The target is a bacterial PIN domain-containing protein.

Target sequence: MIGVDTNLLVRYLAQDDTTQSPLASQIIDGFTPEAPGYISQVVLVETVRVLTRSYRMSREAVASVIETLLRAREIVVDRADAGYLALATYRATKADFSDALIAHGGLLAGCTETLTFDKLAADHAGMRLVSP

Starting antibody Fv, numbered sequentially along each chain: VH: QVQLVQSGAEVKKPGSSVKVSCKASGGTFSNYAYNWVRQAPGQGLEWMGGIDVKFNIANYAQKFQGRVTITADKSTSTAYMELSSLRSEDTAVYYCARNGDLSTALGFAMEVWGQGTTVTVSS VL: QSVLTQPPSASGTPGQRVTISCSGSSSNFGRLSINWYQQLPGTAPKLLIYDNNKRHSGVPDRFSGSKSGTSASLAISGLQSEDEADYYCAARLDFIVNFVFGGGIKLTVL

Backbone model:
Amino acid sequence: MIGVDTNLLVRYLAQDDTTQSPLASQIIDGFTPEAPGYISQVVLVETVRVLTRSYRMSREAVASVIETLLRAREIVVDRADAGYLALATYRATKADFSDALIAHGGLLAGCTETLTFDKLAADHAGMRLVSP
Amino acid sequence: QVQLVQSGAEVKKPGSSVKVSCKASGGTFSNYAYNWVRQAPGQGLEWMGGIDVKFNIANYAQKFQGRVTITADKSTSTAYMELSSLRSEDTAVYYCARNGDLSTALGFAMEVWGQGTTVTVSS
Amino acid sequence: QSVLTQPPSASGTPGQRVTISCSGSSSNFGRLSINWYQQLPGTAPKLLIYDNNKRHSGVPDRFSGSKSGTSASLAISGLQSEDEADYYCAARLDFIVNFVFGGGIKLTVL
């Protein structure tokens, strides 16, 4: 099982570099269910941020990328259970993917709630707003 | 050997829509990007948009944004292009084209082309 | 303005070497992978050259591509009458399926 860093994954997804993108494709397309690639939660969150902010991808397109990675038999995503729940929230609300992942990951780990000062995370990602 | 076979010629009235199909045979459909390119009579090639099938990501030329929809059906190995609000200047031959293998530099080129679909828009 | 610019026409005689040009108006031209397509009358385009200078499978070696500065070139040596066609340069511009074509050049073989 081989870990995949954010820059390699972005070269694969965006196909934006004439040298690195073909190489990223060779590496990732070489993974199998018996010898899979691994994507950590940090890599997943960073990738979503890069695709959204640097590549200005729509929420629908980013959701499709997340779902494809989660469903791929040749890819192991860290805490995929939290990933699927976060994807559902991301599609249904205005929440950032990272906030949805934080909240759902907390619930799966046994947290009764997740506290935030961020009003949008409270309104859309299922966290509780802390106010004076 | 991969072949792209497009749907037949269409005659349409202004204001209607057309949906052109592009069926891939001989090879893997879901690991490729598919493009739509049109050519009006006596004019050059014009890229309209494309789709990355694996991730279901479509992108469109600014000129066609809002009028064109590009989709793919993995179960039938078929890409589609739908152009709405047709005008007489949309009369053209519409080609589908598949990128080469994304693991090589051919992934930056349209390697395989369909035969073209003539769309005529007249009142 | 088009990102890729081509003259509208060119001509040559059989046996000559002709060079067809494609120029960029963007500071990013050097990072582009330039492709060349041939379109014979009444047919779909055909890939000749990819990644600036690589011939696609089955393309004769009298076709060659190059790129320097803000210009790319397709050279055809030993010009033949069947080379009379429209020639397009093209590139992927940026991320996530995005292409542009030059205006095309009609090559006449006299």

The structures and the effect of each swap come from computed predictions of the interface, not from measurements.

## Variant 1: heavy-chain 56

Glycine in place of heavy-chain Asn56 is predicted to be deleterious, so the starting design remains the template, the best design so far. This CDR-H2 asparagine only grazes target Ser64, yet without it the antibody cannot be placed reliably. Glycine may make the loop too flexible.

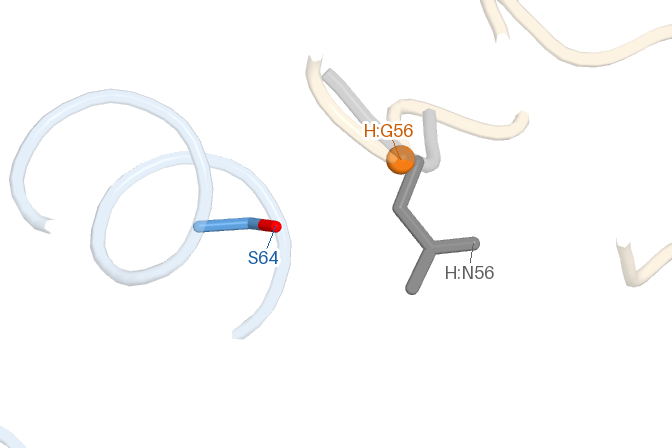
Glycine in place of heavy-chain Asn56 near target Ser64, with the old side chain gray, the new residue orange and the target blue. Dashes in these pictures mark polar contacts in a single prediction; some don't hold up in repeat predictions, and the text doesn't count them.

## Variant 2: heavy-chain 103

Arginine in place of heavy-chain Ser103 is favored by the calculation and joins the template. Both residues sit in CDR-H3 against target Ser25 and Gln26, with a backbone hydrogen bond to Gln26. The unchanged contacts do not explain the gain.

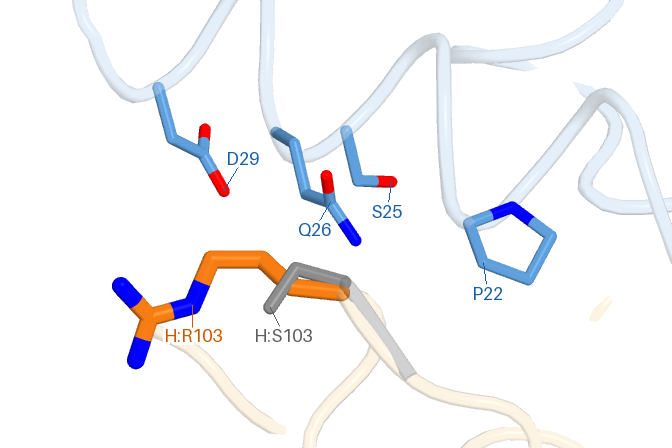
Arginine in place of heavy-chain Ser103, with target Pro22, Ser25, Gln26 and Asp29.

## Variant 3: heavy-chain 103 and light-chain 92

Tyrosine in place of both heavy-chain Arg103 and light-chain Arg92 is computed to be strongly unfavorable, and the template keeps its arginines. There, Arg103 lies against target Ser25 and Gln26, while Arg92 in CDR-L3 rests on target Gln15 and hydrogen-bonds to its backbone. The variant has no dependable binding mode, and this pairing cannot show which swap is responsible.

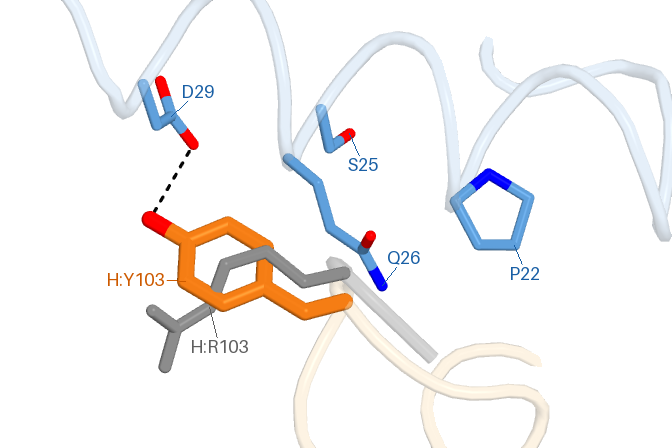
Tyrosine in place of heavy-chain Arg103, with target Pro22, Ser25, Gln26 and Asp29.

## Variant 4: light-chain 92

Asparagine in place of light-chain Arg92 is strongly disfavored and is dropped. Changing this position alone is enough to leave the complex uncertain. Asparagine can donate hydrogen bonds, but it is uncharged and probably too short to reach the backbone of target Gln15.

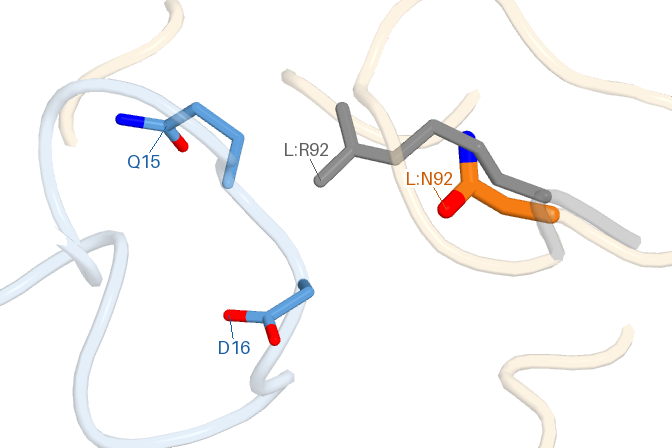
Asparagine in place of light-chain Arg92, overlaid on the template's pose, with target Gln15 and Asp16.

## Variant 5: heavy-chain 102

With valine in place of heavy-chain Leu102, the predicted effect is neutral, and leucine stays. Valine preserves this CDR-H3 position's backbone hydrogen bond to target Ser25 and adds packing against Gln15 and Ser25. Elsewhere, heavy-chain Ile57 picks up target Ala61, and light-chain Ile96 trades target Gln15 for Leu13 and Ala14. The extra contacts bring no net benefit.

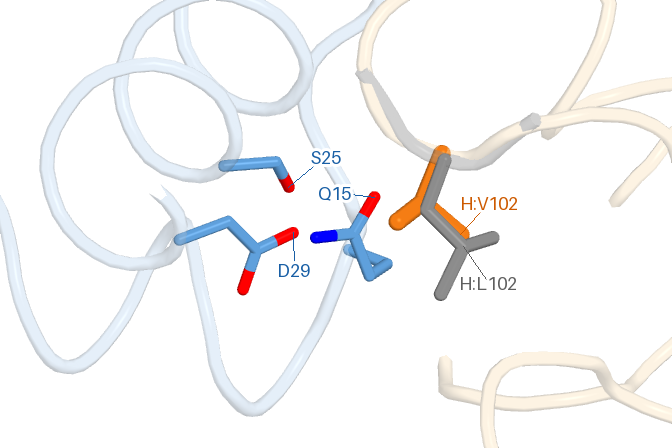
Valine in place of heavy-chain Leu102, with target Gln15, Ser25 and Asp29.

## Variant 6: light-chain 31

Leucine in place of light-chain Arg31 is predicted to be highly deleterious and is not kept. This CDR-L1 arginine merely brushes target Thr18, yet the variant has no well-defined placement. Direct contacts do not account for that, though the positive charge may complement the target's nearby Asp16 and Asp17.

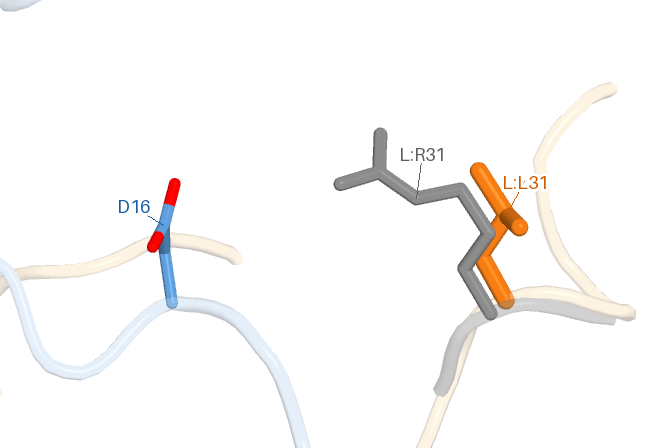
Leucine in place of light-chain Arg31, overlaid on the template's pose, with target Asp16.

## Variant 7: heavy-chain 104, valine

Valine in place of heavy-chain Thr104 is computed to be neutral, leaving the template unchanged. Both residues only skim target Pro22 from CDR-H3. Their shapes are similar, so the threonine hydroxyl appears dispensable.

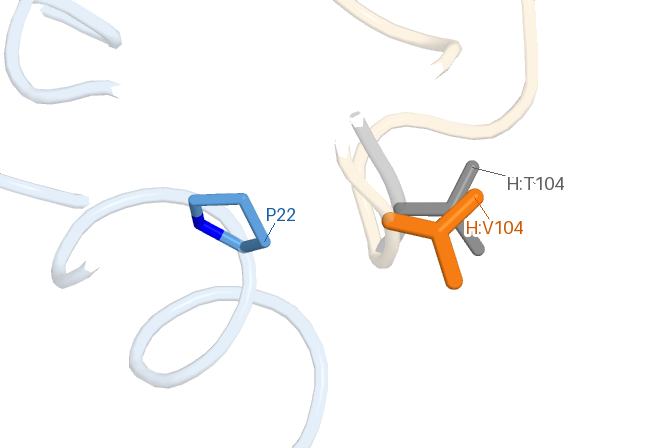
Valine in place of heavy-chain Thr104, with target Pro22.

## Variant 8: heavy-chain 104, methionine

Methionine in place of heavy-chain Thr104 is also predicted to be neutral, and threonine stays. The longer side chain makes the same marginal contact with target Pro22, suggesting a tolerant position at the rim of the interface.

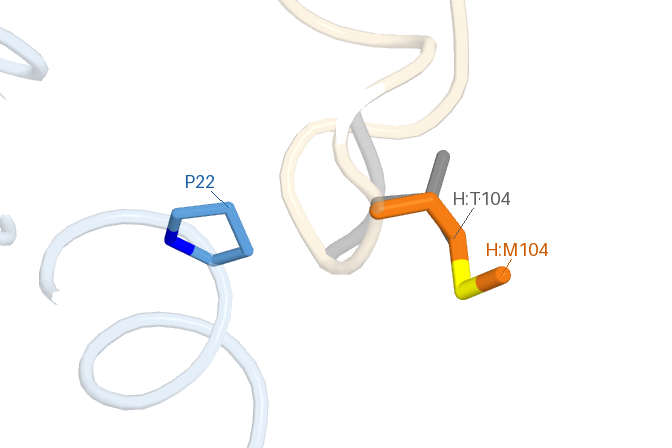
Methionine in place of heavy-chain Thr104, with target Pro22.

## Variant 9: heavy-chain 57 and light-chain 92

This variant has valine in place of heavy-chain Ile57 and lysine in place of light-chain Arg92. The calculation favors it, and it becomes the template.

In CDR-H2, valine keeps the contact with target Met57 and touches Ala61 instead of Val65. Lysine, long and positive like arginine, retains the hydrogen bond to the target Gln15 backbone. It no longer packs against Gln15, nor does light-chain Ile96, while heavy-chain Leu102 now does. Neither swap is tested alone, so the credit belongs to the pair.

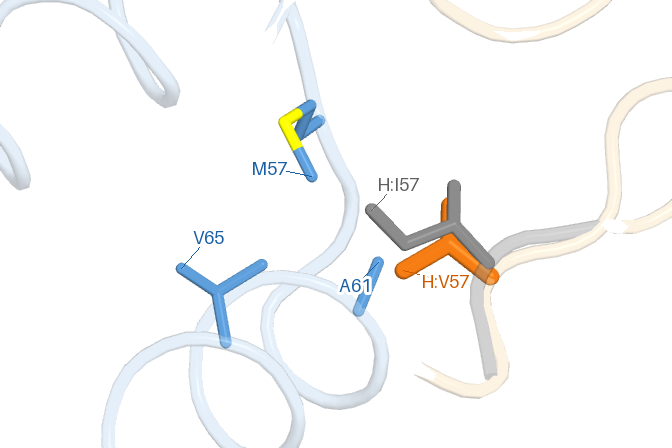
Valine in place of heavy-chain Ile57, with target Met57, Ala61 and Val65.

## Variant 10: heavy-chain 55

Glycine in place of heavy-chain Phe55 is computed to be very unfavorable, and the template stands. This CDR-H2 ring nestles against target Tyr12, Leu13, Val65 and Thr68, a largely hydrophobic patch. With glycine no convincing complex forms in the prediction, which suggests that the ring is an anchor.

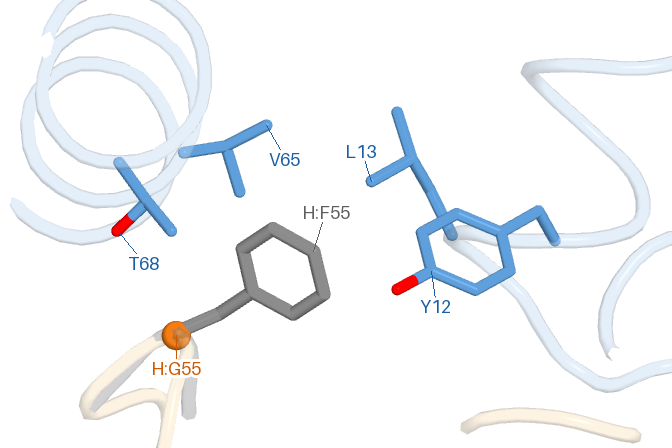
Glycine in place of heavy-chain Phe55, overlaid on the template's pose, with target Tyr12, Leu13, Val65 and Thr68.

## Variant 11: light-chain 96

Tyrosine in place of light-chain Ile96 is disfavored by the calculation and set aside. This CDR-L3 isoleucine rests on target Ala14, and their backbones share a hydrogen bond. Tyrosine keeps both interactions and spreads onto target Leu13 and Gln15. No lost contact explains the result, but the bulkier ring may fit less comfortably beside the paired backbones.

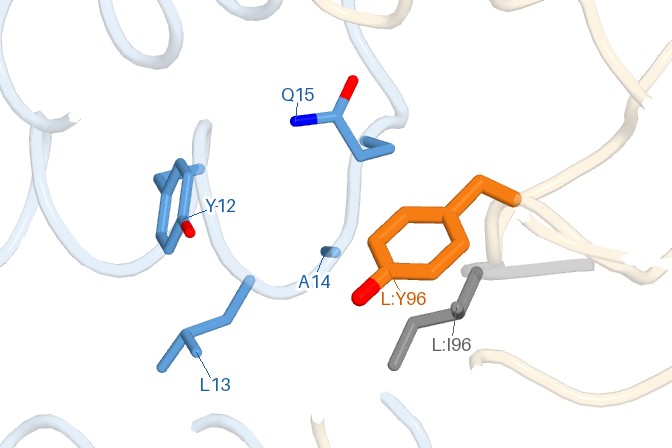
Tyrosine in place of light-chain Ile96, with target Tyr12, Leu13, Ala14 and Gln15.

## Variant 12: heavy-chain 108

Putting isoleucine in place of heavy-chain Phe108 is predicted to be deleterious, so phenylalanine stays. Its ring reaches from CDR-H3 across the target loop from Gln15 to Thr18 and onto Ser21 and Pro22, whereas isoleucine only grazes Gln15 and Thr18. Heavy-chain Val57 also loses target Met57. Light-chain Asp51 gains a contact with target Thr18, and light-chain Lys92 a hydrogen bond to the target Ala14 backbone, but these apparently cannot replace the broad aromatic face.

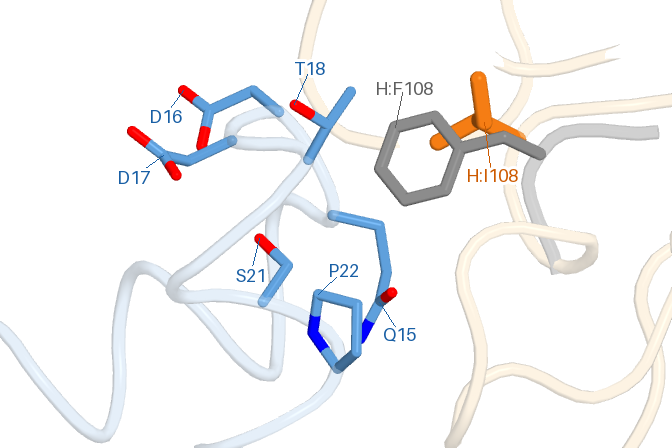
Isoleucine in place of heavy-chain Phe108, with target Gln15 to Thr18, Ser21 and Pro22.

## Variant 13: heavy-chain 57 and light-chain 96

Isoleucine in place of heavy-chain Val57, together with phenylalanine in place of light-chain Ile96, is computed to be unfavorable, and neither is kept. The isoleucine touches target Ala61 but loses Met57. The phenylalanine holds the backbone hydrogen bond to target Ala14 while its packing moves from Ala14 to Met57. Variant 11 makes the ring a plausible cause, although the swaps are not separated here.

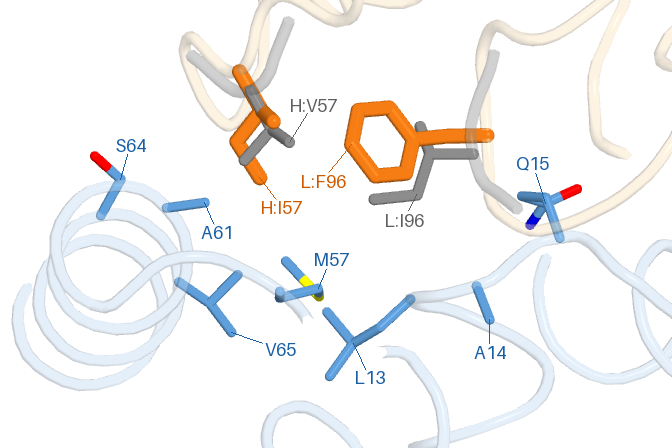
Phenylalanine in place of light-chain Ile96 and isoleucine in place of heavy-chain Val57, with target residues including Ala14, Met57 and Ala61.

## Variant 14: heavy-chain 102

Alanine in place of heavy-chain Leu102 is predicted to be beneficial and enters the template. It gives up leucine's contact with target Gln15 but keeps the backbone hydrogen bond to Ser25, as valine does. The backbone seems to do the work here, and a side chain smaller than leucine or valine may let the loop settle more easily.

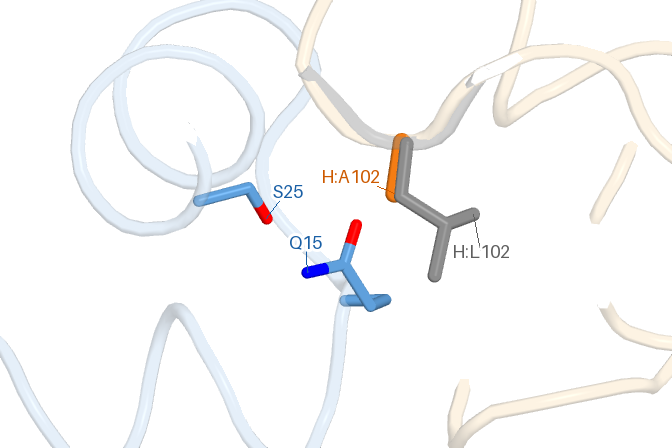
Alanine in place of heavy-chain Leu102, with target Gln15 and Ser25.

## What the target wants

Variant 14 is the best design overall and is strongly favored over the start, with a confidently predicted interface. It carries heavy-chain Val57, Ala102 and Arg103, and light-chain Lys92.

Final sequence: VH: QVQLVQSGAEVKKPGSSVKVSCKASGGTFSNYAYNWVRQAPGQGLEWMGGIDVKFNVANYAQKFQGRVTITADKSTSTAYMELSSLRSEDTAVYYCARNGDARTALGFAMEVWGQGTTVTVSS VL: QSVLTQPPSASGTPGQRVTISCSGSSSNFGRLSINWYQQLPGTAPKLLIYDNNKRHSGVPDRFSGSKSGTSASLAISGLQSEDEADYYCAAKLDFIVNFVFGGGIKLTVL

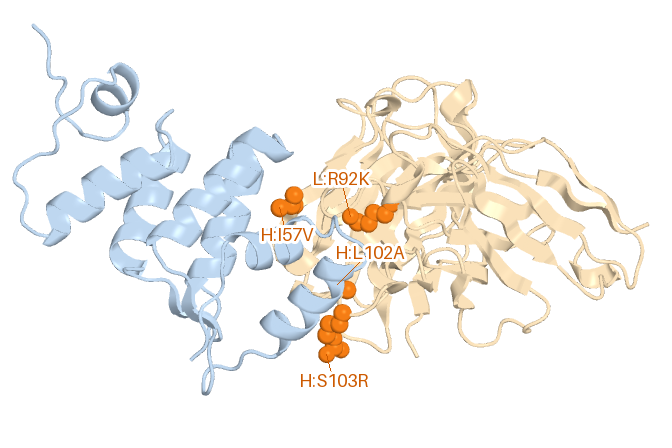
The final complex, with the target pale blue, the antibody pale orange and side chains that differ from the start as orange spheres.

The predictions favor phenylalanine at heavy-chain 55, on the target's hydrophobic patch around Tyr12 and Val65, and at heavy-chain 108, across its Gln15 to Thr18 loop. Near that acidic loop they favor long, positive side chains: arginine at light-chain 31 and lysine or arginine at light-chain 92. Heavy-chain Lys54 bonds with target Tyr12 and Asp29, and light-chain Phe95 lies against target Tyr55 and Met57, though neither is varied.

Along the target helix bearing Ser25 and Gln26, the calculation prefers a small residue at heavy-chain 102 and arginine at 103, both hydrogen-bonding through the backbone. Branched aliphatic residues suit heavy-chain 57 and light-chain 96, while heavy-chain 104 is tolerant. The predictions argue against glycine at heavy-chain 55 or 56, losing the ring at heavy-chain 108, uncharged replacements at light-chain 31 or 92, and an aromatic ring at light-chain 96.